Changing an antibody Fv against Desulfobacter Cas2

The target was Cas2 from Desulfobacter, a CRISPR-associated endoribonuclease. Its site comprised two neighbouring stretches of helix with their adjoining loops, one rich in basic residues and the other largely acidic.

Target sequence: MFFLVCFDIVDNRVRYRVVKILKGYGTRVQKSVFECANMTEYKFMKMQSDLEEIIDHGEDTIRYYPLCKHCVGQVEFSGTGNPPNTRAYSVL

Starting Fv: VH: QVHLQQSGAELMKPGASVKISCKATGYTPGFDFLEWVKQRPGHGLEWLGEIDPEDSYIHYNEKFKGKATFTTDTSSNTAYMQLSSLTSEDSAVYYCSRDSLSINFAYWGQGTSVTVSS VL: DIVMTQATPSIPVTPGESVSISCRSNKSRGDSSGAKRSYWFLQRPGQSPRLLIFRGSNRASGVPDRFSGSGSGTAFTLRISRVEAADVGIYFCLQNGSDQDTFGAGTKLELK

Here is the predicted structure of the unmutated complex.
């Protein structure tokens, strides 16, 4: 599975921990955006559980957008950046 | 199991600086912060701040900015805290503590006693 | 700034009794997550602090189930059922804050 993970974390200390956890699962493509390729259901549930234990549910948000294989192949960007690695998430 | 070994007791003169070490041994899981804690008799525990030993991230308690300085040596799996311009108020036991993933303060060192004589 | 208050500095106990230790924060962290940012530690005489309870109600490894944490908003409680002689020492609460972690002043558990 492929997830686009977007977050809005208020506390700098909590945000650092969120970023550190997400670096173990995917690539940071924007300041508050990660692309997590090759995610199993187990791996996703663990990532979600770890993040939920550290964020403030009263002020922080994290969104997990599952993207289909075709949609990932259609991703475009402007400015600096790279397209998603289609081979990494299409191998599943 | 993580084991934290701190450097020995220090007897210091006012105005000097001291550097305390904290060496981690045993299994050290990937992402973990190191916390520093001060304990004076009658003042309980005070959090000094935290450092990511694998990155440049450091966060000091504002009260101790300029007093405490954190560094790490990843090759020896050792963290350091330096206390500058020592006064009698700095006489305490200092602990290092390591987080385990999302669990803060999961492991504690044995403590390092610092005594500042007049 | 967060201030953690343990109003009772000492509690005399007899082995077999149950006891509750209270901690209060001057600031809430929004929802029930304030309780989920609370921690409890035991420091026995001559020893380092030991984590007992993390994120409100979770027992650390090796901590007996007679220890339980609870609370909501700004009020947190550690309950110890059937106190043993080995439970004597100083109990500290802590709350994770945005700028700092803050300990309570401690509550000493003593044998009568």
């Amino acid at each position: 599975m492929f997830f686009l993970v977007c977050f809005d974390i208020v506390d700098n200390r909590v945000r650092y921990r969120v970023v550190k956890i997400l670096k173990g699962y995917g690539t940071r493509v924007q300041k508050s955006v990660f692309e997590c390729a090759n995610m199993t259901e187990y791996k996703f549930m663990k990532m979600q559980s770890d993040l939920e234990e550290i964020i403030d549910h009263g002020e922080d948000t994290i969104r997990y957008y599952p993207l289909c294989k075709h949609c990932v192949g259609q991703v475009e960007f402007s400015g600096t950046g790279n397209p998603p690695n289609t081979r990494a998430y299409s191998v599943l | 199991q993580v084991h934290l070994q701190q450097s020995g007791a220090e007897l210091m003169k006012p105005g000097a600086s001291v550097k305390i070490s904290c060496k981690a041994t045993g299994y050290t899981p990937g992402f973990d912060f190191l916390e520093w804690v001060k304990q004076r008799p009658g003042h309980g525990l005070e959090w000094l701040g935290e450092i990511d030993p694998e990155d440049s991230y450091i966060h000091y308690n504002e009260k101790f900015k300029g007093k405490a300085t954190f560094t790490t040596d990843t090759s020896s799996n050792t963290a350091y805290m330096q206390l500058s311009s020592l006064t009698s108020e700095d006489s305490a036991v200092y602990y290092c503590s390591r987080d385990s993933l999302s669990i803060n303060f999961a492991y504690w060192g044995q403590g390092t006693s610092v005594t500042v004589s007049s | 700034d967060i201030v953690m208050t343990q109003a009772t500095p000492s509690i005399p106990v007899t082995p077999g009794e149950s006891v509750s230790i209270s901690c209060r924060s001057n600031k809430s962290r929004g929802d029930s997550s304030g309780a989920k940012r609370s921690y409890w530690f035991l420091q026995r005489p001559g020893q380092s602090p030991r984590l007992l309870i993390f994120r409100g109600s979770n027992r650390a490894s090796g901590v007996p189930d007679r220890f339980s944490g609870s609370g909501s908003g700004t009020a947190f409680t550690l309950r110890i059922s059937r106190v043993e002689a080995a439970d004597v020492g100083i109990y500290f609460c802590l709350q994770n804050g945005s700028d700092q972690d803050t300990f309570g002043a401690g509550t000493k558990l003593e044998l009568k």

All structures and binding effects described here were predicted by computation, and none was measured. Residues are numbered sequentially along each chain rather than by an antibody scheme, and the binder's are marked heavy or light.

In the starting model, the heavy chain faced the basic helix, which carried target R13, Y16, R17 and K20. The light chain reached target D11 and R13 on one side and E53 and D56 on the other. Each round applied one or more changes to the template, meaning the best design so far, and was compared with it.

In the first round, heavy Y57W was a predicted loss for binding. The CDR-H2 tyrosine had rested against target Y16, and the variant could not be placed on the target reliably. The larger indole may have fitted poorly there, but no contacts were available to confirm this.

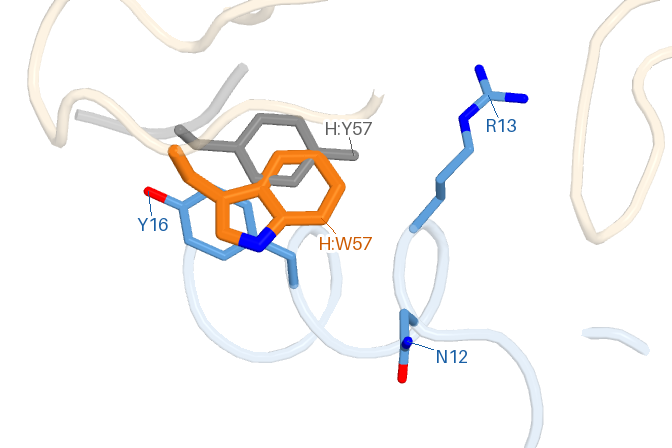
Heavy Y57W near target N12, R13 and Y16, with the old side chain gray, the new one orange and target residues blue. Here and below, any dashes link polar atoms that lie close in one sampled model; the text counts only contacts that most of the models share.

Heavy F33Y made the Fv bind worse in the prediction. The CDR-H1 phenylalanine had lain against target Y16 and R17. The change added only a hydroxyl, yet the model no longer settled on a dependable complex, hinting at little tolerance for a polar tip on this ring.

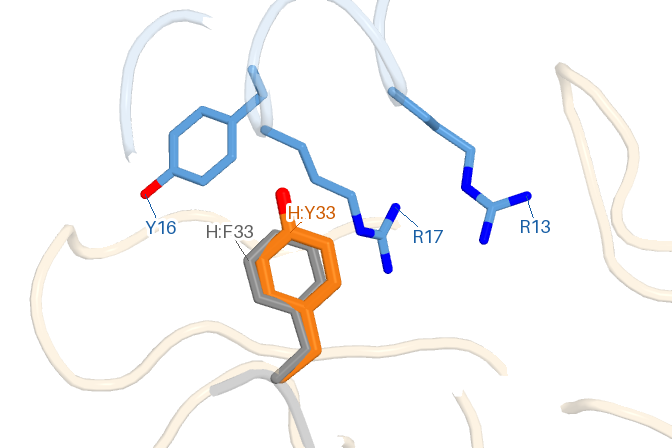
Heavy F33Y laid onto the earlier design's pose, with target R13, Y16 and R17.

For heavy F31M/E50D/N104L, computed binding was lower. In the template, heavy F31 leaned on target K20, heavy E50 formed salt bridges with target R13 and R17, and heavy N104 just brushed R17. The variant's position was uncertain, and this round alone could not separate the changes.

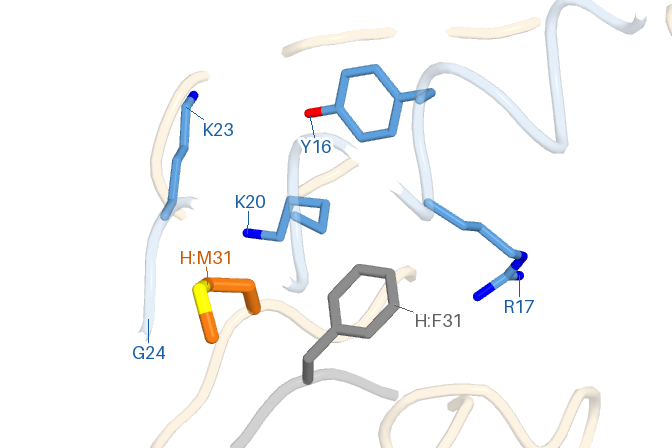
Heavy F31M with target Y16, R17, K20, K23 and G24.

With heavy F31R and light D31L/S33R, the Fv was expected to bind more loosely. Light S33 had hydrogen-bonded to target D56, while light D31 had no lasting partner. No trustworthy arrangement emerged. Replacing heavy F31 with arginine put a positive charge near target K20, a plausible but unproven source of trouble.

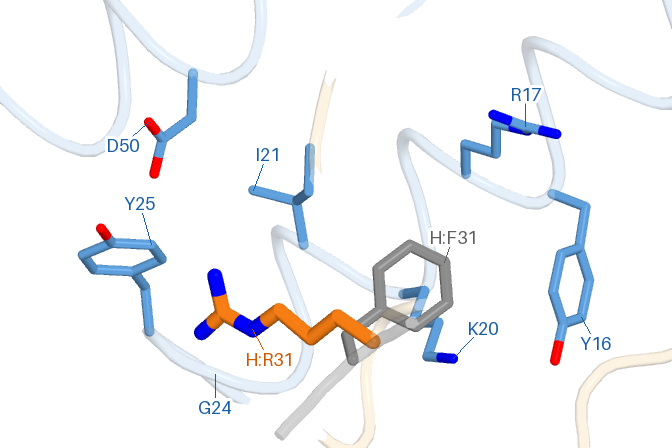
Heavy F31R with target Y16, R17, K20, I21, G24, Y25 and D50.

The heavy S102T variant showed better predicted binding. This CDR-H3 serine had only grazed target E53 and I54, whereas threonine sat snugly against target D50 and I54. Its extra methyl probably filled a small gap on the acidic helix while preserving the hydroxyl. Although light S98 lost a backbone hydrogen bond to target D11, the variant became the template.

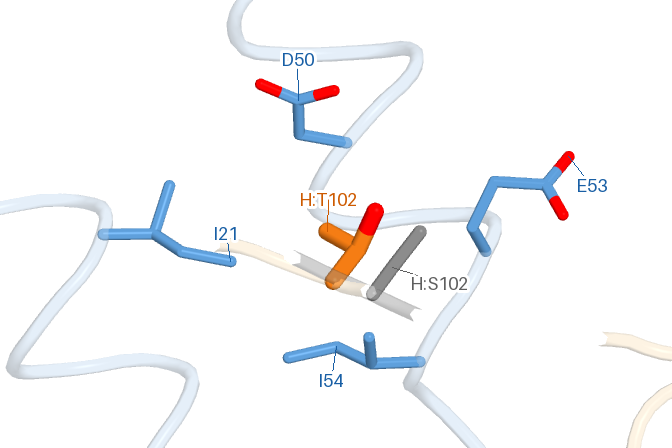
Heavy S102T with target I21, D50, E53 and I54.

Heavy E35Y/D55W with light R29K was a loss for modelled binding. At heavy 35, a salt bridge to target R17 became a hydrogen bond, and heavy D99 also lost its bridge to that arginine. Heavy W55 traded a hydrogen bond to target Y16 for a broad surface across Y16, V19, K20 and K23. Light 29, by now only marginally touching target D56, fell out of contact. Weaker charge pairing around R17 may have outweighed what the tryptophan covered.

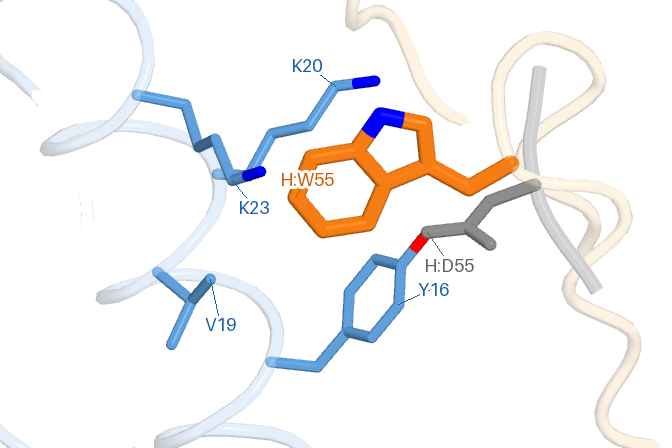
Heavy D55W with target Y16, V19, K20 and K23.

Light S33E/K36R/R37K, all in CDR-L1, made the Fv bind better in the model. Light 33 and 36 had no persistent contacts in the template. The new light R36 hydrogen-bonded to the backbone of target E52, E53 and I55, and to H57, a fitting role for a guanidinium group among the carbonyls at a helix end. Light K37 exchanged a hydrogen bond to the target I54 backbone for a salt bridge with D56.

Light E33 nestled against target D56 and H57 and bonded to the H57 backbone. That placed it near the like charge of D56, although a similar close approach by light D31 disappeared. The changes were carried forward together, their individual contributions unknown.

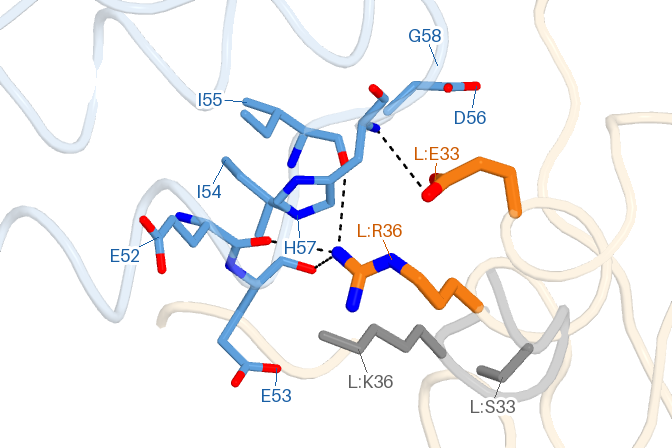
Light K36R and S33E with target E52, E53, I54, I55, D56, H57 and G58.

For heavy Y57G with light R36L/N58H, predicted binding was far lower, and no reliable complex was found. Glycine removed the ring beside target Y16, and leucine had no side-chain donors to replace the hydrogen bonds of light R36. Light N58 had made no regular contact. Either of the first two changes could have been costly.

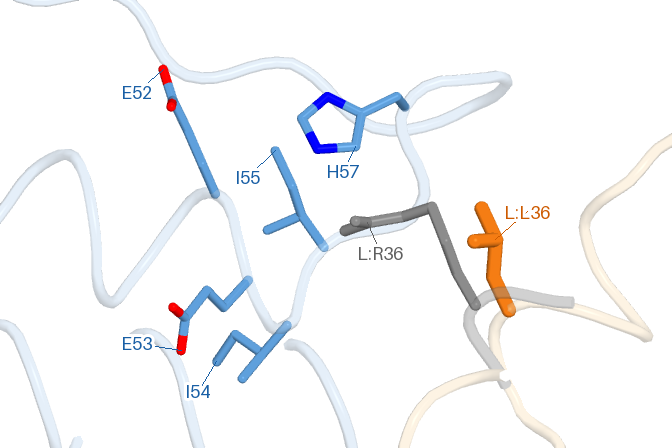
Light R36L with target E52, E53, I54, I55 and H57.

With heavy E50D alone, the Fv was computed to bind far more loosely. Glutamate had bridged both target R13 and R17, but aspartate held only R13. Heavy E35 also lost its salt bridge to R17, which gained a backbone hydrogen bond from heavy L101. Since the charge was unchanged, the missing methylene suggested that reach was essential to this network.

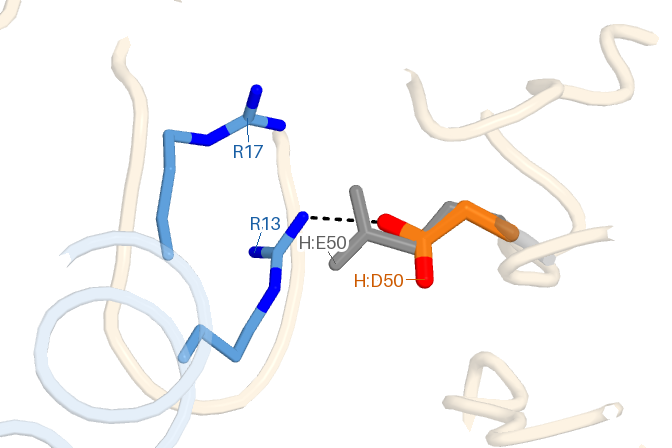
Heavy E50D with target R13 and R17.

The heavy F31M variant showed essentially unchanged predicted binding. Methionine made only glancing contact with target K20, where phenylalanine had fitted closely, but heavy D52 moved in against that lysine. The ring thus seemed dispensable, and this change was unlikely to explain the third round by itself. The template stayed as it was.

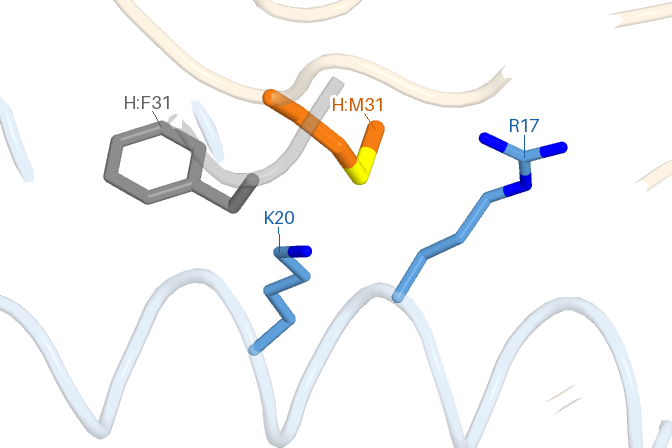
Heavy F31M with target R17 and K20.

Heavy G30E was about binding-neutral in the prediction and was not adopted. Neither glycine nor glutamate engaged the target consistently from this CDR-H1 position. An added acid apparently offered nothing when no basic residue lay within reach.

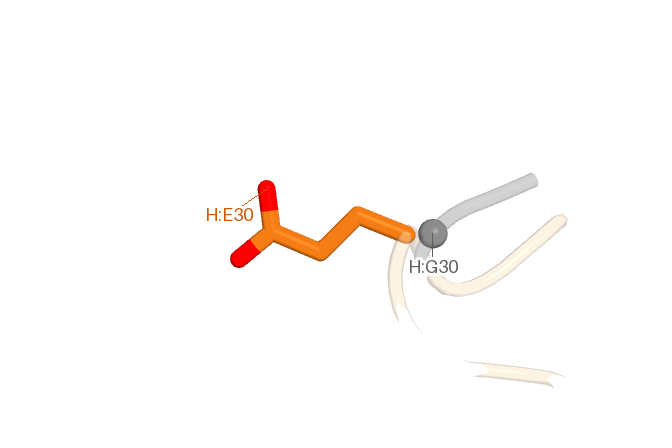
Heavy G30E, with no target residue close enough to be drawn.

Heavy F33Y, applied to the current template, made the Fv bind worse by computation, as it had before. This time the ring could be seen still lying against target Y16 and R17. Around it, heavy E35 lost its salt bridge to R17 and heavy D52 let go of Y16, while heavy L101 gained a backbone hydrogen bond to R17. The hydroxyl therefore appeared to unsettle the neighbouring polar contacts.

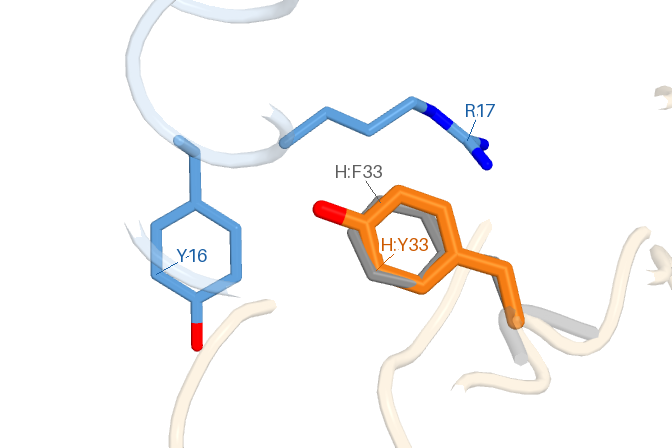
Heavy F33Y with target Y16 and R17.

For heavy D55L/L101V with light D99S, predicted binding was far higher. Heavy D55 had hydrogen-bonded to target Y16, whereas leucine lay across Y16, K20 and K23. Lysines have long hydrocarbon stems, which can form a nonpolar surface with a tyrosine ring. Heavy F33 and D52 closed in on K20 and heavy E54 on K23, although D52 left Y16 and light S98 lost a hydrogen bond to target D11.

Heavy 101 remained only lightly in touch with target I21 and D50, and light 99 had no stable contact before or after. Leucine was thus the most visible explanation, but it was never tested alone. The whole set became the template.

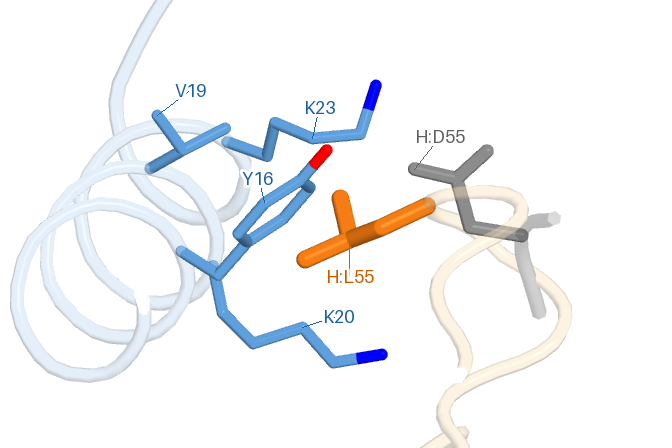
Heavy D55L with target Y16, V19, K20 and K23, the old binder laid onto the new pose.

With heavy E54N/N104I and light S98G, the Fv was expected to bind more loosely. Heavy E54 had formed a salt bridge with target K20 and rested on K23, but the shorter, neutral asparagine scarcely reached either. Heavy 104 stayed marginal to target R17. Light G98 gained a backbone hydrogen bond to target R13 as light G97 lost one, and light R55 lost its bond to the target E53 backbone. The missing bridge to K20 was a likely contributor.

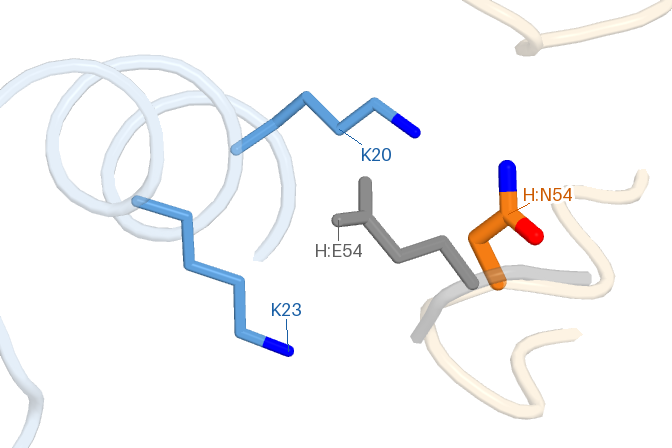
Heavy E54N with target K20 and K23.

The variant with heavy F33Q/E50R and light S98Y showed far poorer modelled binding. Heavy Q33 offered a hydrogen bond to target R17 in place of a ring spanning Y16, R17 and K20. Heavy R50 replaced the bridges to target R13 and R17 with a positive charge beside R13. Heavy W47 and H59 parted from R13, and heavy E35 lost its bridge to R17. Light Y98 met target D11 and hydrogen-bonded to E59, evidently too little to offset the disruption around the arginines.

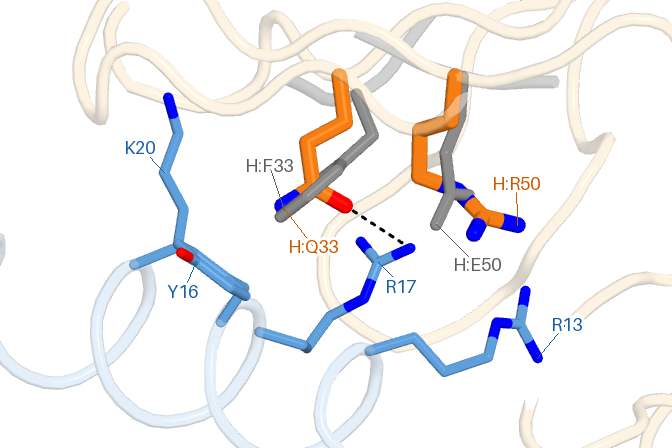
Heavy F33Q and E50R with target R13, Y16, R17 and K20.

Heavy E50S/L55A with light G97N was a large predicted loss for binding, and the complex could not be modelled with confidence. Serine removed the charge serving target R13 and R17, and alanine removed most of the side chain covering Y16, K20 and K23. Light G97 had bonded to R13 through its backbone. Any of these changes might have contributed.

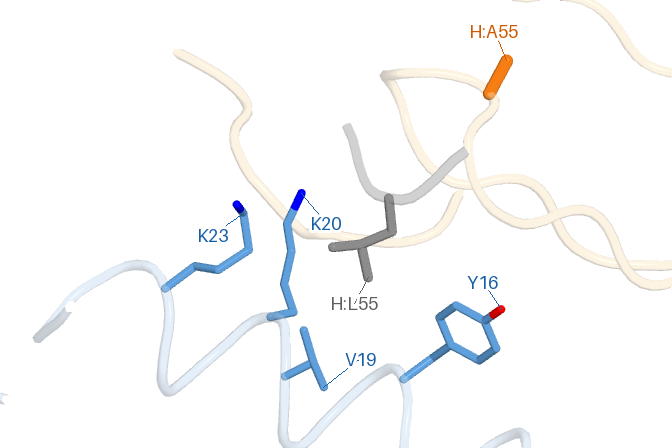
Heavy L55A laid onto the earlier design's pose, with target Y16, V19, K20 and K23.

Heavy F31V/F33D/D99N made the Fv bind far worse in the prediction. Heavy V31 only skimmed target K20, and heavy N99 lacked the aspartate's salt bridge to target R17. Heavy D33 formed its own bridge to R17 and a hydrogen bond to target Y16, but no longer covered K20. Farther off, light R36 lost its bond to target H57. The new polar contacts apparently could not replace the combination of aromatic cover and the original charge pairing.

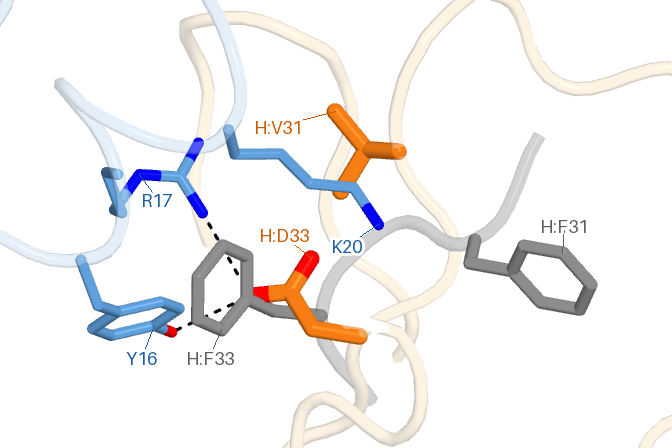
Heavy F33D and F31V with target Y16, R17 and K20.

For heavy L55I/Y57I with light G97P, computed binding was far lower. Both isoleucines touched target Y16, but heavy I55 did not extend to K20 and K23 as leucine had, perhaps because it branches closer to the backbone. Light P97 met target V14 and lacked the glycine's backbone hydrogen bond to R13. Heavy E35 gained a salt bridge to R13, while light K37 lost its bridge to target D56. The effects spread across both chains and could not be assigned to one change.

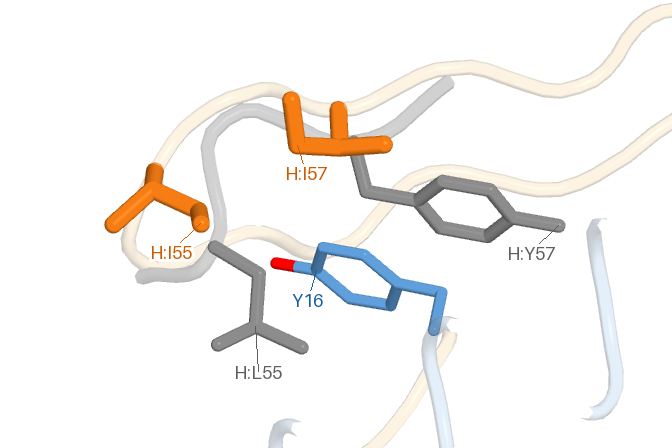
Heavy L55I and Y57I with target Y16, the old binder laid onto the new pose.

The best design overall was the template from the thirteenth round, carrying heavy D55L/L101V/S102T and light S33E/K36R/R37K/D99S. It was predicted to bind far better than the starting Fv, with a confidently modelled interface.

Final Fv: VH: QVHLQQSGAELMKPGASVKISCKATGYTPGFDFLEWVKQRPGHGLEWLGEIDPELSYIHYNEKFKGKATFTTDTSSNTAYMQLSSLTSEDSAVYYCSRDSVTINFAYWGQGTSVTVSS VL: DIVMTQATPSIPVTPGESVSISCRSNKSRGDSEGARKSYWFLQRPGQSPRLLIFRGSNRASGVPDRFSGSGSGTAFTLRISRVEAADVGIYFCLQNGSSQDTFGAGTKLELK

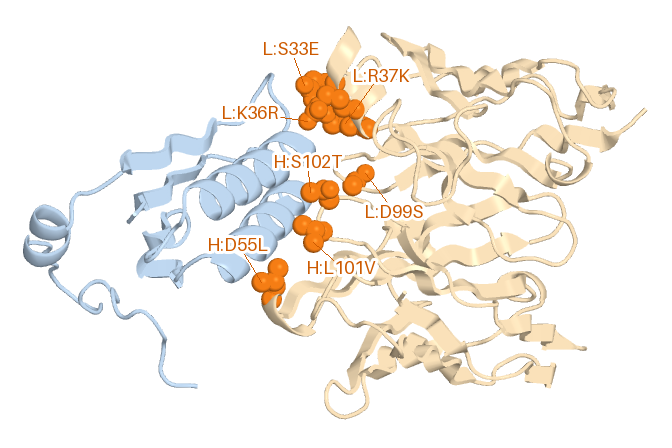
The whole final complex, with the target pale blue, the binder pale orange and side chains that differ from the start as orange spheres.

On the basic helix, the predictions favored well-placed acids surrounded by nonpolar cover. Target R13 and R17 were shared by heavy E50, which needed the length of glutamate. Heavy E35 and D99 also paired with R17, light D101 with R13, and heavy D52 and E54 with target K20. Heavy F33, L55 and Y57 covered the surface formed by target Y16, K20 and K23, while heavy W47, heavy H59 and the backbone of light G97 held R13.

On the acidic side, the predictions favored threonine at heavy 102 against target D50, E53 and I54, along with basic light-chain residues: R36 at the helix end, K37 at target D56 and R55 at target E53. Support for the CDR-L1 changes and for heavy L55 came only from combinations.

Heavy G30E and F31M made little predicted difference. The clearest changes to avoid were shortening heavy E50, adding a hydroxyl to heavy F33 and enlarging heavy Y57 to tryptophan. Combinations that removed acids facing the basic helix, or trimmed the cover over target Y16 and K20, were also disfavored, even when they made new contacts elsewhere.